Q: An arginine on one of the target's helices sits beside a patch of alanines and isoleucines. The target is a bacterial O-acetyl-ADP-ribose deacetylase, and the binder is a 76-residue minibinder.

Target: MRCKVKNAIVELCRGDITLQDVDALVNAANRRLAGGGGVDGAIHRRGGPAIMRETAEKYPDGCPTGSAVITSAGSLSARHVIHAVGPVWSGGDRGEPDLLAGAYRRCLELAVENQCESIAFPALSAGAYRYPMDQAARIAVAAVISFLEAHGRPNLVRFVLFDDGAYGAFSAALEAYGVA

Starting binder: MNKEELKKDADRLEAFVLMYRIKKEYGEDPEKVKKQVRKRVDELANKYGEEFDEVFKERFGNKDQTPKEVIEIILK

How do they meet?

A: All structures and outcomes here are model predictions, untested by experiment. That arginine, the target's Arg138, forms salt bridges with Asp11 and Glu14 on the binder's first helix. Further along the helix, Leu18, Met19 and Ile22 cover the patch around the target's Ala142. The starting design is the first baseline.

Q: What does Y26L do?

A: It brings a large predicted loss. The binder's Tyr26 lies against the target's Arg105, and with leucine the model finds no reliable placement for the binder. An aromatic ring probably offers the flat guanidinium group a surface that leucine cannot.

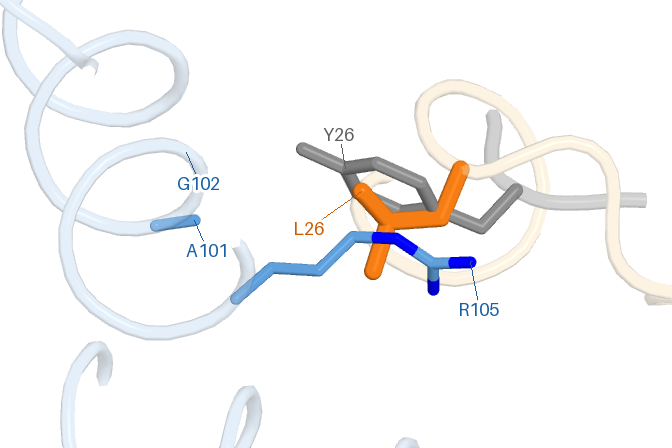
Y26L near the target's Ala101, Gly102 and Arg105, with the old side chain gray, the new one orange and target residues blue. Only one of the repeated predictions is pictured each time, with dashes for its possible hydrogen bonds; the text follows the consensus of the predictions, so the two can differ.

Q: And M19L, in the first helix?

A: Predicted binding is improved, and this becomes the baseline. Like methionine, leucine touches the target's Ala142, Ile145, Ser146 and Tyr177, while the binder's Phe16 now also reaches Tyr177. The less flexible leucine may fill the same space at a smaller cost in freedom of movement.

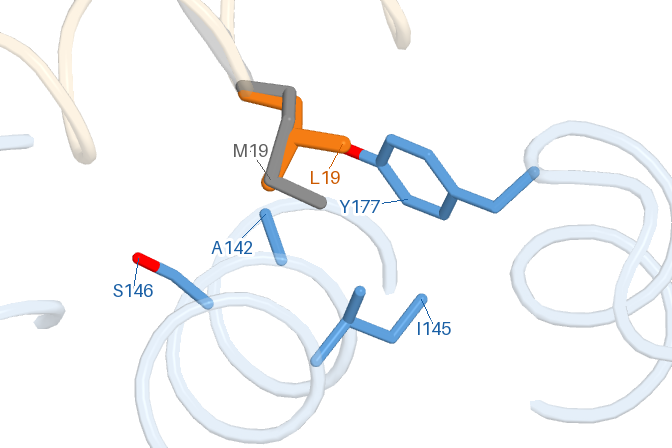
M19L with the target's Ala142, Ile145, Ser146 and Tyr177.

Q: What about R21K?

A: Predicted binding is essentially unchanged, so Arg21 stays. Neither side chain makes lasting contact with the target, and the positive charge is conserved.

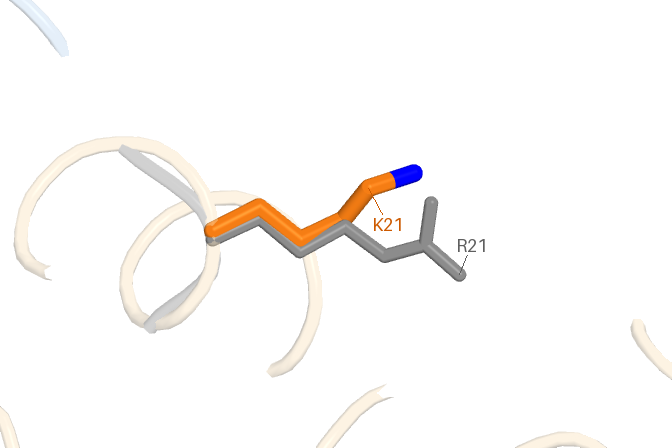
R21K, with no target residue close enough to draw.

Q: How does E28I, in the loop, fare?

A: The variant is far less likely to bind, by the model. The binder's Glu28 forms a salt bridge with the target's Arg105, hydrogen-bonds to Ser146 and rests on Ala150. Isoleucine can make neither polar interaction, which may be why no dependable complex emerges.

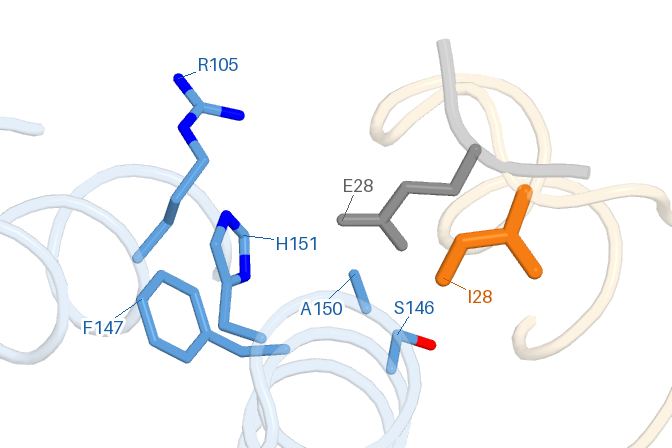
E28I with the target's Arg105, Ser146, Phe147, Ala150 and His151.

Q: What happens with F16H and A45T together?

A: The predicted effect is positive, and both edits join the baseline. His16 lies against the target's Tyr177 as phenylalanine does, with a smaller, more polar ring. Position 45, in the binder's second helix, has no persistent target contact either way. The contacts don't explain the gain, and neither edit can be credited alone.

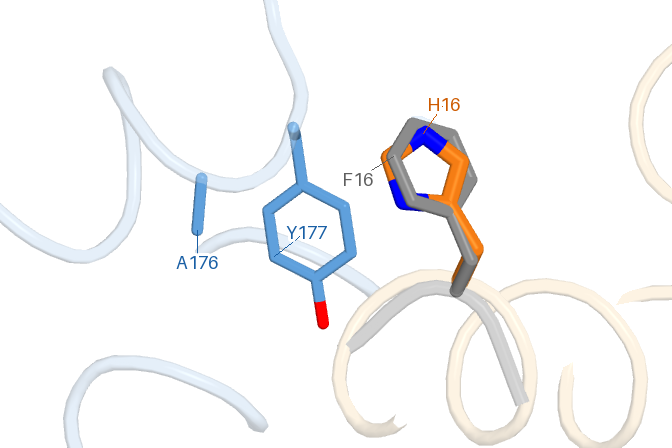
F16H beside the target's Ala176 and Tyr177.

Q: And A15Y with K23D?

A: The pair is expected to reduce affinity sharply, and the binder's position becomes uncertain. In the baseline, Ala15 sits against the target's Tyr177 with a backbone hydrogen bond, and Lys23 pairs with the target's Glu149. Tyrosine may be too bulky for that spot, and aspartate would face a like charge. Either could be responsible.

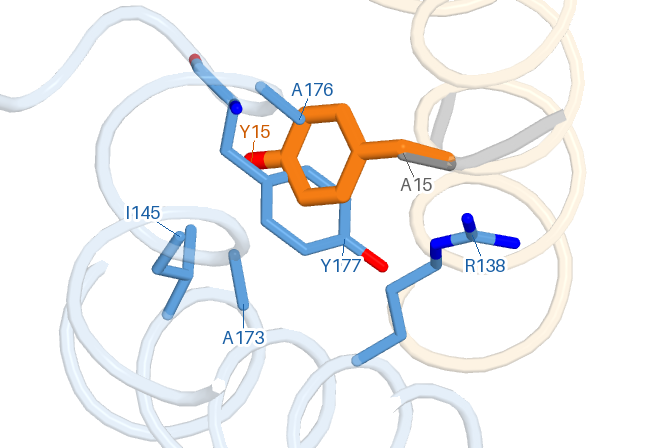
A15Y, laid onto the earlier design's pose, with the target's Arg138, Ile145, Ala173, Ala176 and Tyr177.

Q: What comes of E14Y with L19M?

A: A large predicted loss, with no convincing bound arrangement. Tyrosine removes the charge that pairs the binder's Glu14 with the target's Arg138, and methionine undoes the earlier gain. Since the starting design accommodates Met19, E14Y seems the likelier main cause, though it isn't isolated here.

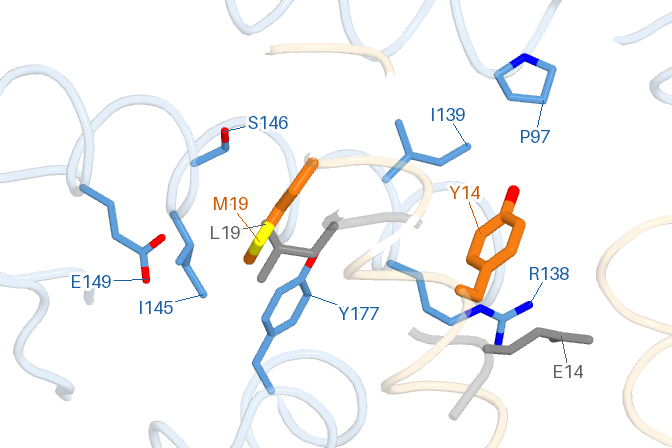
L19M and E14Y with target residues including Arg138, Ile145 and Tyr177.

Q: How about E14A with L18A?

A: Predicted binding is greatly reduced, and the model cannot place the binder reliably. Glu14's salt bridge is removed, along with the Leu18 side chain that covers the target's Arg138, Ile139 and Ala142. Losing charge and nonpolar surface could both contribute.

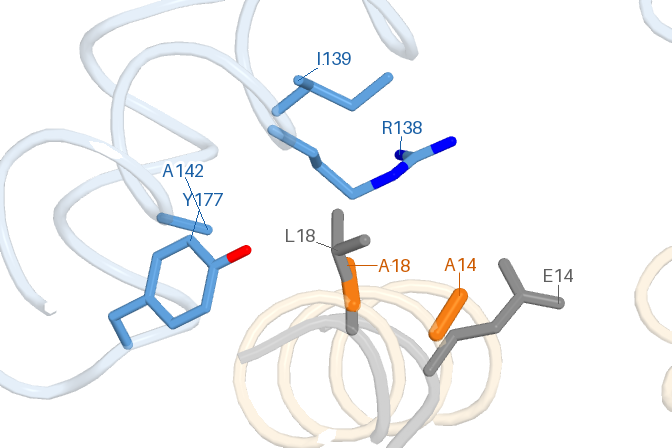
L18A and E14A with the target's Arg138, Ile139, Ala142 and Tyr177.

Q: What does R12F do?

A: It makes no real difference to predicted binding, and the baseline keeps Arg12. Arginine rests against the target's Ala176, whereas phenylalanine only grazes it. That contact seems to contribute little.

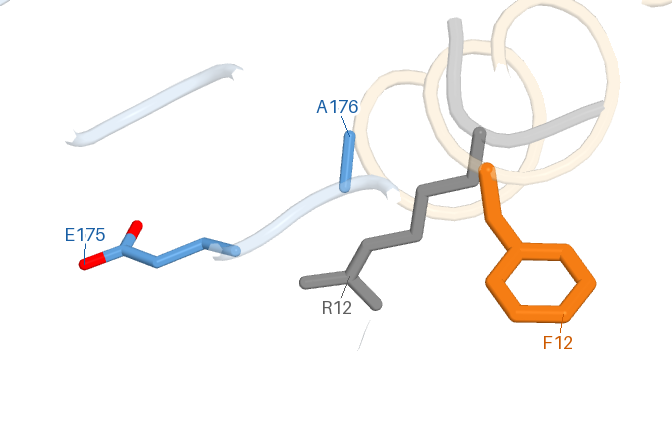
R12F near the target's Glu175 and Ala176.

Q: And L18F?

A: The predicted effect is strongly negative. Phe18 still touches the target's Ile139 and Ala142, but trades Arg138 for Pro97. The binder's Glu14 also loses its salt bridge, and Ile22 loses contact with Ala142 and Ala143. The larger ring appears to unseat its neighbours on the helix.

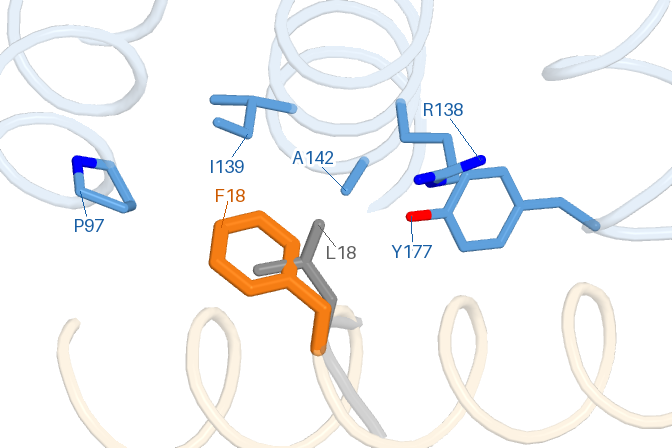
L18F with the target's Pro97, Arg138, Ile139, Ala142 and Tyr177.

Q: What about E14Q?

A: This variant is less likely to bind, by the model. Glutamine has nearly glutamate's shape but no charge, and the salt bridge to the target's Arg138 dwindles to a glancing contact. That suggests the charge itself matters, consistent with the variants carrying tyrosine or alanine here.

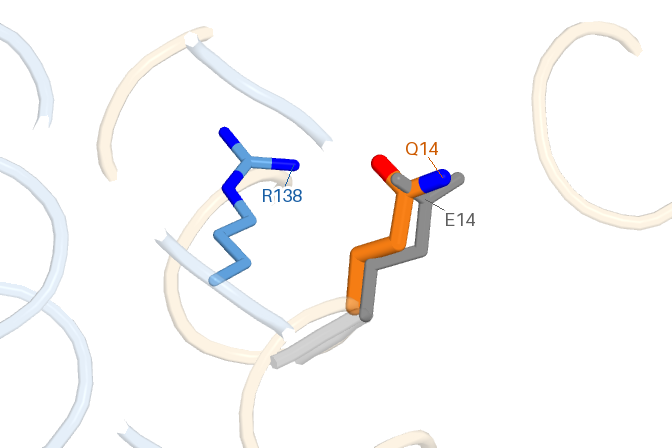
E14Q beside the target's Arg138.

Q: How does Y26D with E28R fare?

A: Predicted binding falls steeply. Asp26 forms a salt bridge with the target's Arg105, while position 28 loses its own. Arg28 still hydrogen-bonds to Ser146 and lies against Phe147 and Ala150, but the binder's Leu18 slips off Ala142. The new bridge apparently cannot make up for the missing ring, the reversed charge, or both.

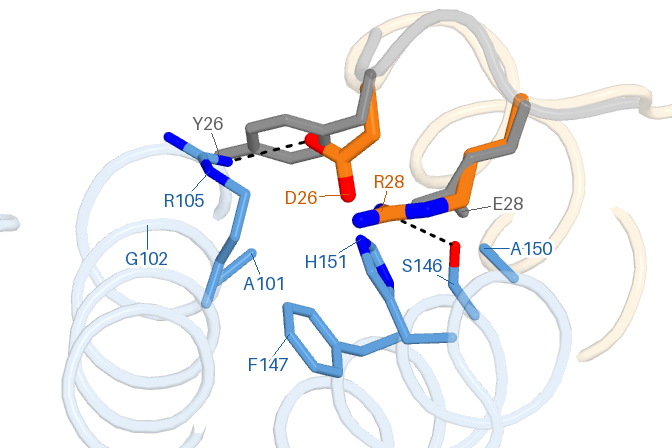
E28R and Y26D with target residues including Arg105, Ser146, Phe147 and Ala150.

Q: And D11S with L19R?

A: The model predicts a large loss and settles on no clear complex. Serine gives up Asp11's salt bridge with the target's Arg138. Arginine puts a long, charged side chain where Leu19 meets a mostly nonpolar surface around the target's Ile145. Both are plausible causes.

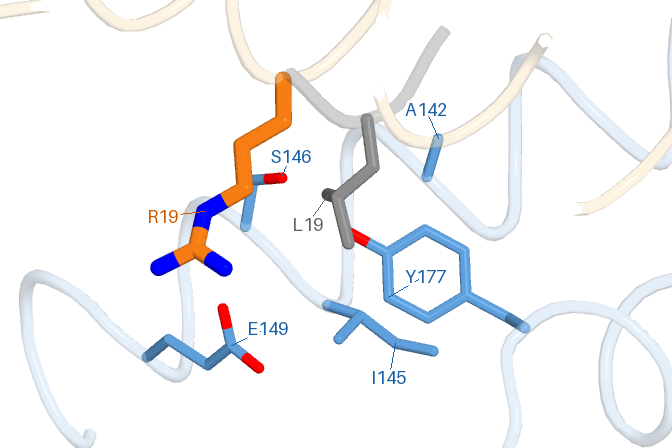
L19R with the target's Ala142, Ile145, Ser146, Glu149 and Tyr177.

Q: What does E28R do by itself?

A: It is expected to reduce affinity greatly, leaving no trustworthy binding geometry even with Tyr26 present. A positive side chain replaces the acidic partner of the target's Arg105 and may repel it. Since neutral isoleucine also fares badly, losing the acid is probably enough.

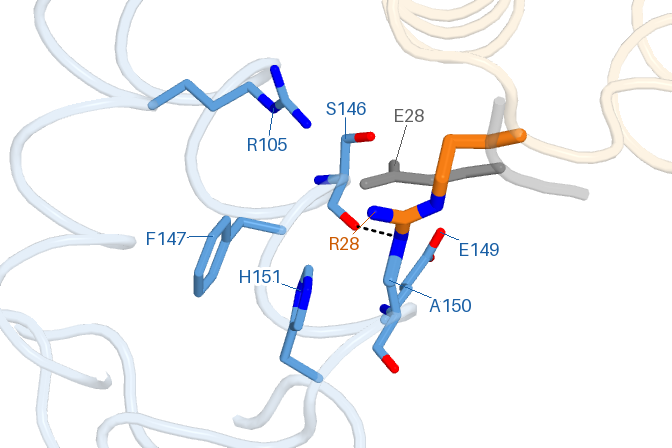
E28R with target residues including Arg105, Ser146 and Ala150.

Q: What about I22A?

A: The binder is much less likely to bind, by the model, and has no well-defined position. Ile22 reaches the small target residues around Ala142 and Ala143. Their side chains are so short that the binder probably has to supply the bulk, which alanine cannot.

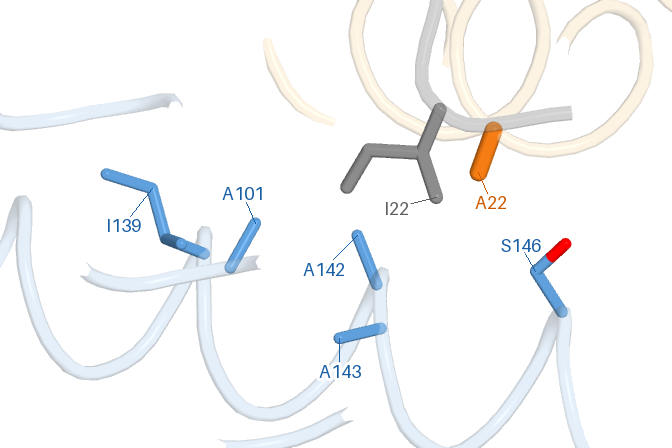
I22A with the target's Ala101, Ile139, Ala142, Ala143 and Ser146.

Q: And E25S with L44M?

A: Together they give a predicted gain and enter the baseline. Neither position 25, in the binder's first helix, nor 44, in its second, holds a lasting target contact before or after. Ile22 even loses touch with the target's Ala143. The contacts offer no explanation, and the edits' shares are unknown.

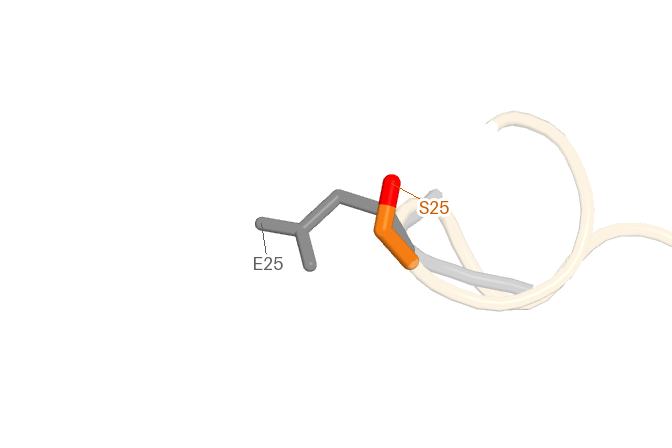
E25S, with no target residue close enough to draw.

Q: Which design comes out best overall?

A: The one carrying F16H, M19L, E25S, L44M and A45T. Its modelled interface is confident, and it is predicted to be far more likely to bind than the start.

Final binder: MNKEELKKDADRLEAHVLLYRIKKSYGEDPEKVKKQVRKRVDEMTNKYGEEFDEVFKERFGNKDQTPKEVIEIILK

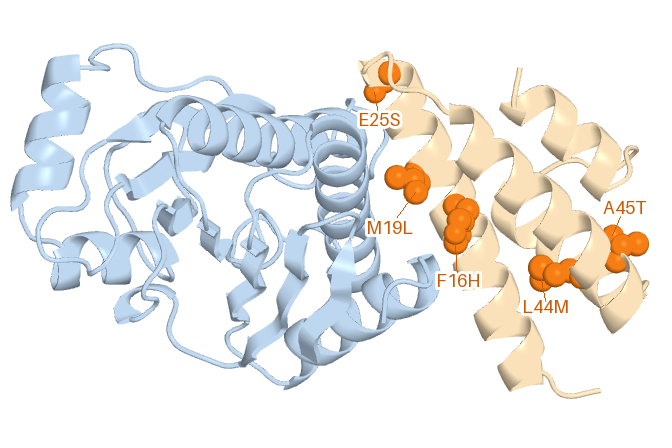
The final complex, with the target pale blue, the binder pale orange and side chains that differ from the start as orange spheres.

Q: What does this target want from a binder?

A: The predictions favor a helix with well-fitted aliphatic side chains in the middle: Leu18, Leu19 and Ile22, around the target's Ala142. On either side they favor acids facing the target's arginines, Glu14 for Arg138 and Glu28 for Arg105, with the ring of Tyr26 also against Arg105. Acidic Asp11, small Ala15 and basic Lys23 look worth keeping, though each is changed only alongside another edit. His16 rests on the target's Tyr177, and positions 12 and 21 tolerate the swaps tried.

The predictions argue against neutralizing the acid at 14 or 28, reversing the charge at 28, enlarging Leu18 to phenylalanine, shrinking Ile22 to alanine, or replacing Tyr26 with leucine.